Student: The target is the gliding motility-associated lipoprotein GldH from Bacteroidaceae.

Target sequence: MNKKIYYAIAMTMCCIIISCTTGTVYHHYIPIENKWMKADTFFFVMPDSMETGVYKTKIGVRHTVTYKYKDLWISIGNNENSKTDTVHLELANKRGNWNSNGTASEYYQYETQGPDIYHKQGQDSIIKIWHIMKDASIENITDIGIKIYQ

Starting nanobody sequence: EVQLVESGGGVVQPGGSLRLSCAASGFTVSTSVMYWYRQAAGIERELIAAIVRGGGQFYVDSVKGRFTISRDNSENTMYLQMNSLRAEDTGLYYCARDTFPFVVRSGLSSYLSWGQGTLVTVSS

Tutor: All structures and binding effects here are inferred by computation rather than observed.

Student: Numbering sequentially along each chain, the first round swaps binder F58 in CDR2. What does F58I do?

Tutor: Predicted binding is essentially unchanged. The phenylalanine rests against target F43 and I126, and isoleucine keeps both contacts while adding target V45. A branched hydrocarbon apparently can stand in for the ring, but the starting design remains the current lead.

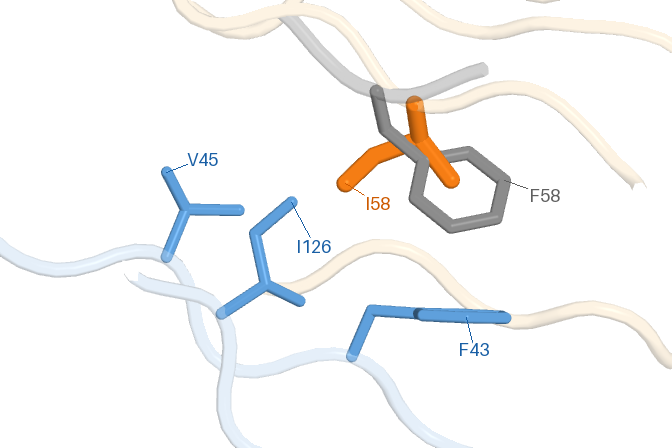
Binder F58I is shown with target F43, V45 and I126, with the old side chain gray, the new one orange and target residues blue. Only one of the repeated predictions is pictured each time, with dashes for its possible hydrogen bonds; only those that persist from model to model count as bonds in the text.

Student: What about S110G, in the binder's CDR3?

Tutor: Predicted binding is stronger. Serine hydrogen-bonds to target E33 through both backbone and side chain. Glycine keeps only the backbone bond, and binder S109 loses its bond to E33 too. Those losses don't explain a gain, though glycine may let the loop adopt a more comfortable backbone shape. S110G joins the current lead.

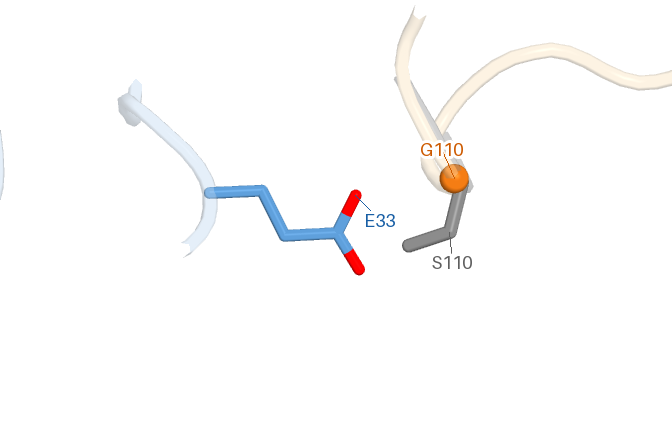
Binder S110G is shown with target E33.

Student: And L108P in the same loop?

Tutor: It gives a better predicted binder and is carried forward. Neither leucine nor proline makes lasting contact with the target, but nearby binder S106 now nestles against target T41 and F43. Proline restricts the backbone, so it may help indirectly by shaping the loop.

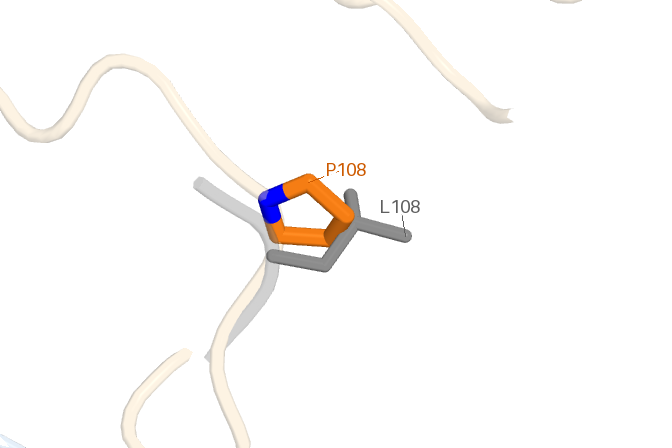
Binder L108P is shown, with no target residue near enough to draw.

Student: How does R105G, also in CDR3, compare with that design?

Tutor: Predicted binding is far weaker. The arginine lies against target I30 and F42 and hydrogen-bonds to the backbone of target P31. With glycine, the binder cannot be placed reliably, plausibly because one side chain supplied both nonpolar packing and a polar anchor. R105 stays.

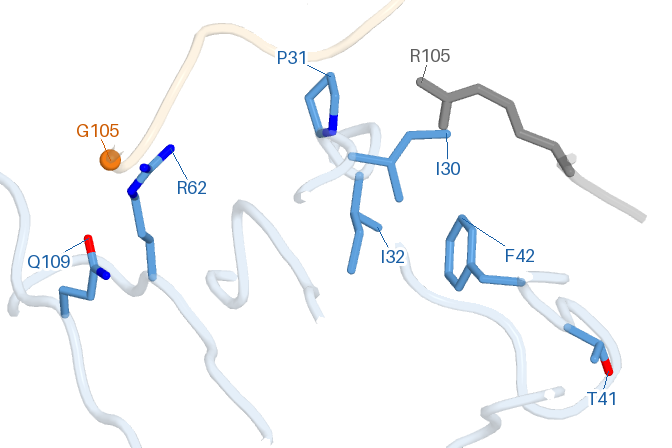
Binder R105G is overlaid on the earlier pose, with target residues including I30, P31 and F42.

Student: Back in CDR2, what happens with G56L?

Tutor: It is inferior by the score, so G56 stays. Glycine only grazes target V45, whereas leucine presses against target V45 and D124. Binder F100 also gains contact with target I30, and binder F102 gains packing with target Y26 and a backbone bond to V45. The added contacts don't account for the decline. A greasy group beside charged D124, or the loss of glycine's flexibility, might carry a cost.

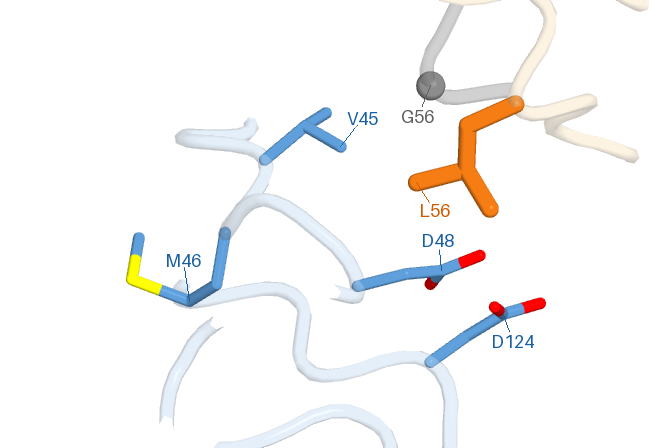
Binder G56L is shown with target V45, M46, D48 and D124.

Student: What does the round with binder F58N give?

Tutor: Predicted binding is greatly reduced, and the swap is dropped. No dependable binding arrangement emerges. Asparagine's polar amide is probably a poor substitute for the ring against the nonpolar target residues F43 and I126.

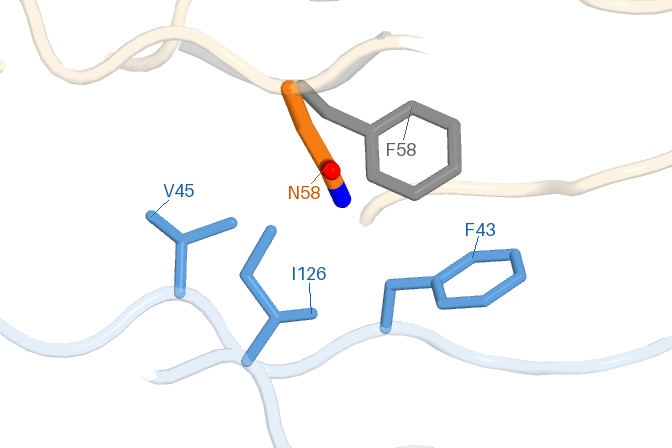
Binder F58N is overlaid on the earlier pose beside target F43, V45 and I126.

Student: And R105K in CDR3?

Tutor: This is a much poorer predicted binder, with no trustworthy placement, so arginine is retained. Lysine keeps the positive charge but lacks the flat guanidinium group and its several hydrogen-bond donors. Taken with the glycine result, this suggests that the site at target I30, P31 and F42 needs arginine's shape and bonding geometry, beyond charge alone.

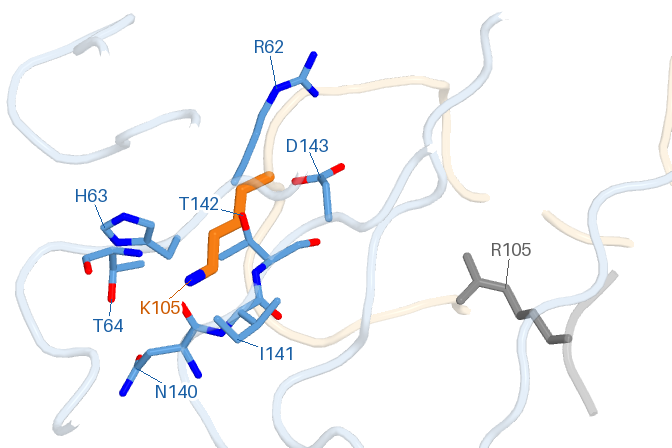
Binder R105K is overlaid on the earlier pose, with target residues including R62, H63, T142 and D143.

Student: How does binder F58T fare?

Tutor: It is far inferior by the score and is set aside. Where phenylalanine meets target F43 and I126, threonine holds no consistent contact with the target. Its hydroxyl likely suits that hydrophobic patch poorly.

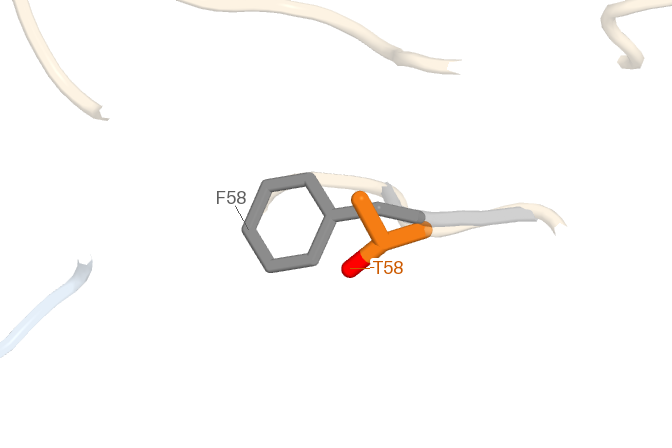
Binder F58T is shown with the old binder overlaid on the new pose and no target residue near enough to draw.

Student: Next is S109N, in CDR3.

Tutor: Predicted binding is much weaker, so S109 stays. In the current lead this serine only brushes target E33, yet the asparagine variant has no reliable pose. So light a contact doesn't explain the drop. Perhaps the loop needs a small residue here to hold its shape.

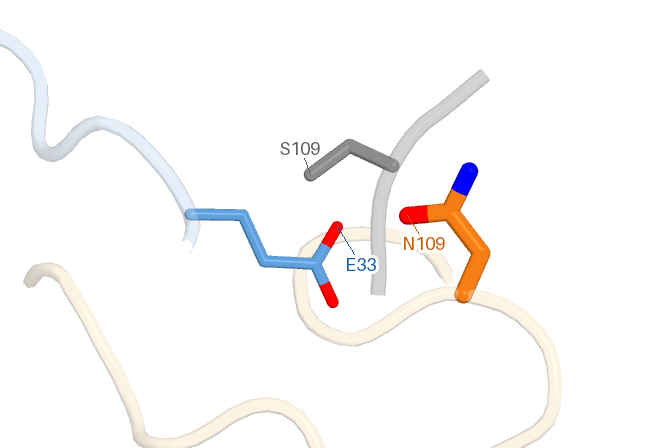
Binder S109N is overlaid on the earlier pose beside target E33.

Student: What about F58S in CDR2?

Tutor: Predicted binding is sharply reduced, leaving the current lead as it is. The binder's position becomes uncertain, and small, polar serine presumably offers little to replace the ring's packing against target F43 and I126.

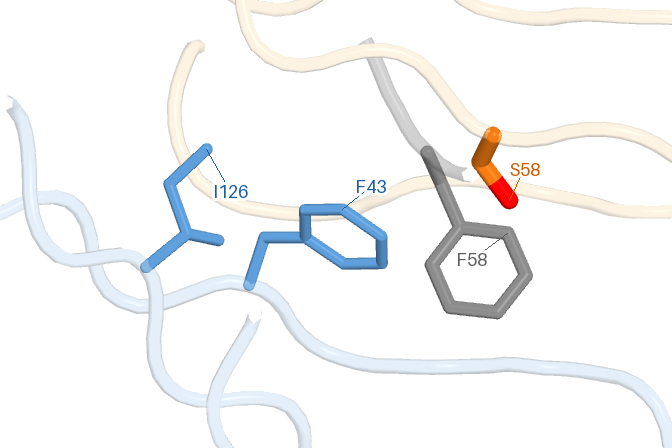
Binder F58S is shown with target F43 and I126.

Student: And F58V at the same position?

Tutor: Predicted binding is improved, and F58V joins S110G and L108P in the current lead. Valine preserves the contacts with target F43 and I126. Binder framework residue L47 now reaches F43, while binder S106 stops touching it. Valine is shaped much like threonine, with a methyl replacing the hydroxyl, so nonpolar character seems to matter more than size. Its compactness may let L47 approach, though its advantage over isoleucine is not clearly explained.

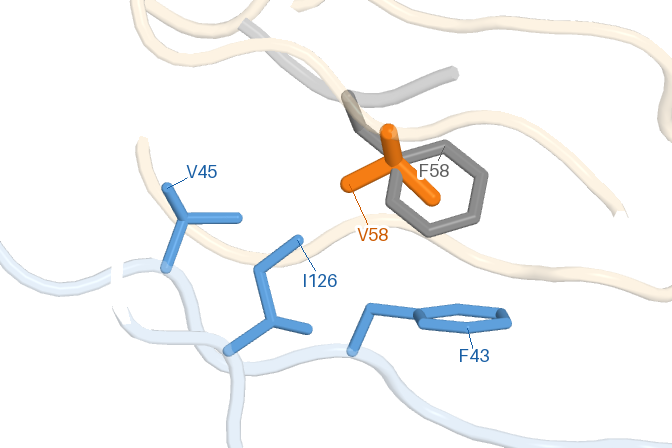
Binder F58V is shown with target F43, V45 and I126.

Student: What does G110Y do in CDR3?

Tutor: It makes a far poorer predicted binder, so G110 stays. Tyrosine keeps the backbone bond to target E33, packs against target E33 and N34, and hydrogen-bonds to N34. However, binder R105 gives up target I30 and P31 and forms salt bridges with target E33 and D40 instead. The bulky ring may rearrange the loop, drawing arginine out of a more valuable position.

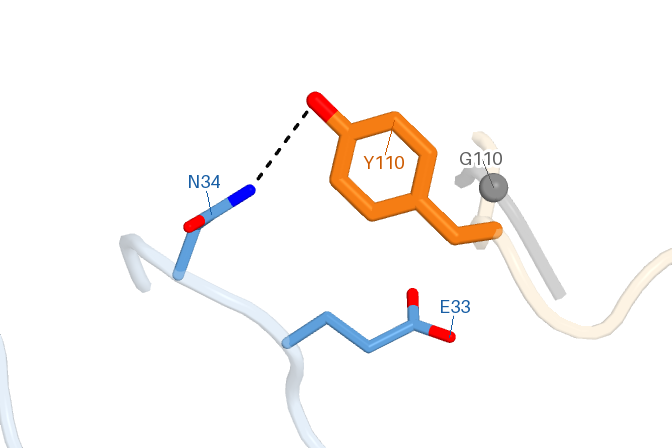
Binder G110Y is shown with target E33 and N34.

Student: How does V58E in CDR2 turn out?

Tutor: Predicted binding is far weaker, and valine is kept. The variant has no convincing placement. Glutamate would bring a charge to where valine meets target F43 and I126, and burying it there is probably costly.

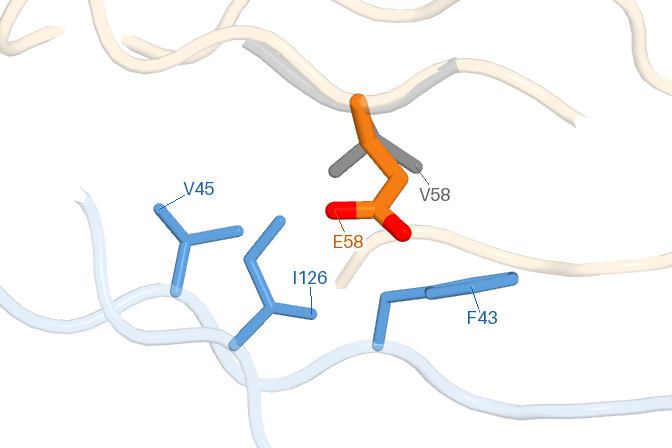
Binder V58E is overlaid on the earlier pose beside target F43, V45 and I126.

Student: What about F100M in CDR3?

Tutor: By the score it is greatly inferior, so F100 remains. The phenylalanine sits against target P31, while the methionine variant cannot be positioned with confidence. Aromatic rings pair well with proline, and a flexible chain may not reproduce that fit despite being hydrophobic.

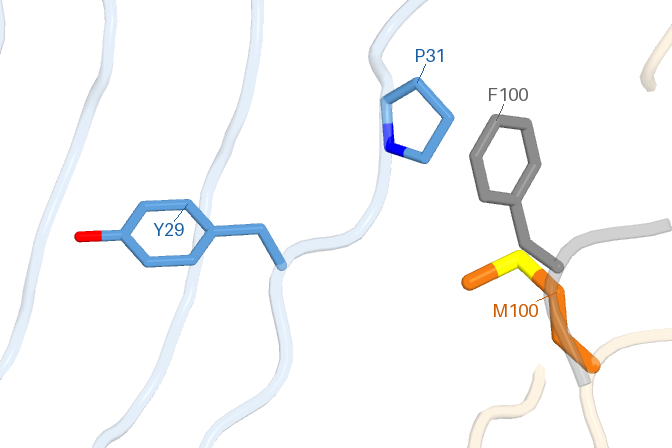
Binder F100M is shown with target Y29 and P31.

Student: And F102Y, further along that loop?

Tutor: Predicted binding is about the same, and the current lead keeps F102. Both residues lean on target H28 and use their backbone to hydrogen-bond with target Y26 and V45. Tyrosine adds packing against Y26 without evident benefit, suggesting that the shared ring and backbone do the work.

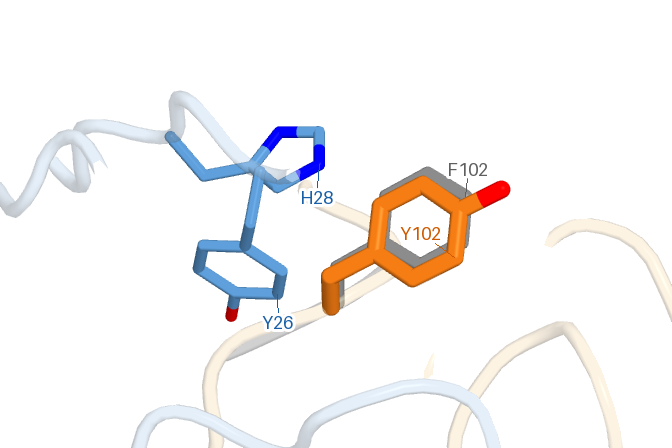
Binder F102Y is shown with target Y26 and H28.

Student: Which design ranks highest overall?

Tutor: The one carrying F58V, L108P and S110G, whose predicted binding is far stronger than the starting design's.

Final sequence: EVQLVESGGGVVQPGGSLRLSCAASGFTVSTSVMYWYRQAAGIERELIAAIVRGGGQVYVDSVKGRFTISRDNSENTMYLQMNSLRAEDTGLYYCARDTFPFVVRSGPSGYLSWGQGTLVTVSS

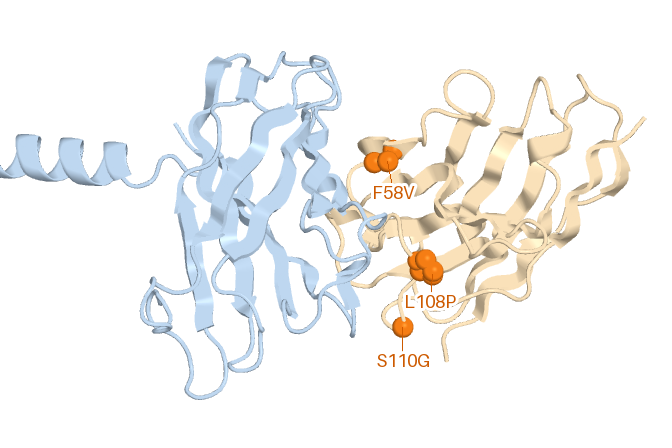
The final complex shows the target in pale blue and the binder in pale orange, with orange spheres for the side chains changed by F58V, L108P and S110G.

Student: So what does this target want from a binder?

Tutor: The predictions favor hydrophobic packing on its strands, combined with backbone hydrogen bonds. In CDR3, binder F102, V104 and S106 pair backbone to backbone with target V45, F43 and T41, while binder V103 covers target I30 and F44. Aromatic rings suit binder positions 100, 102 and 111, around target P31 and H28. Arginine is favored at binder 105, bridging target I30, F42 and the P31 backbone.

At binder 58 they favor a nonpolar side chain against target F43 and I126, with valine the best of those tried, supported by binder L47 and V52. Binder P108, S109 and G110 are preferred too, probably for loop shape.

The predictions argue against polar or charged residues at binder 58, leucine at 56, methionine at 100, glycine or lysine at 105, and added bulk at 109 or 110. Extra contacts alone do not promise stronger predicted binding, especially when they displace an existing anchor.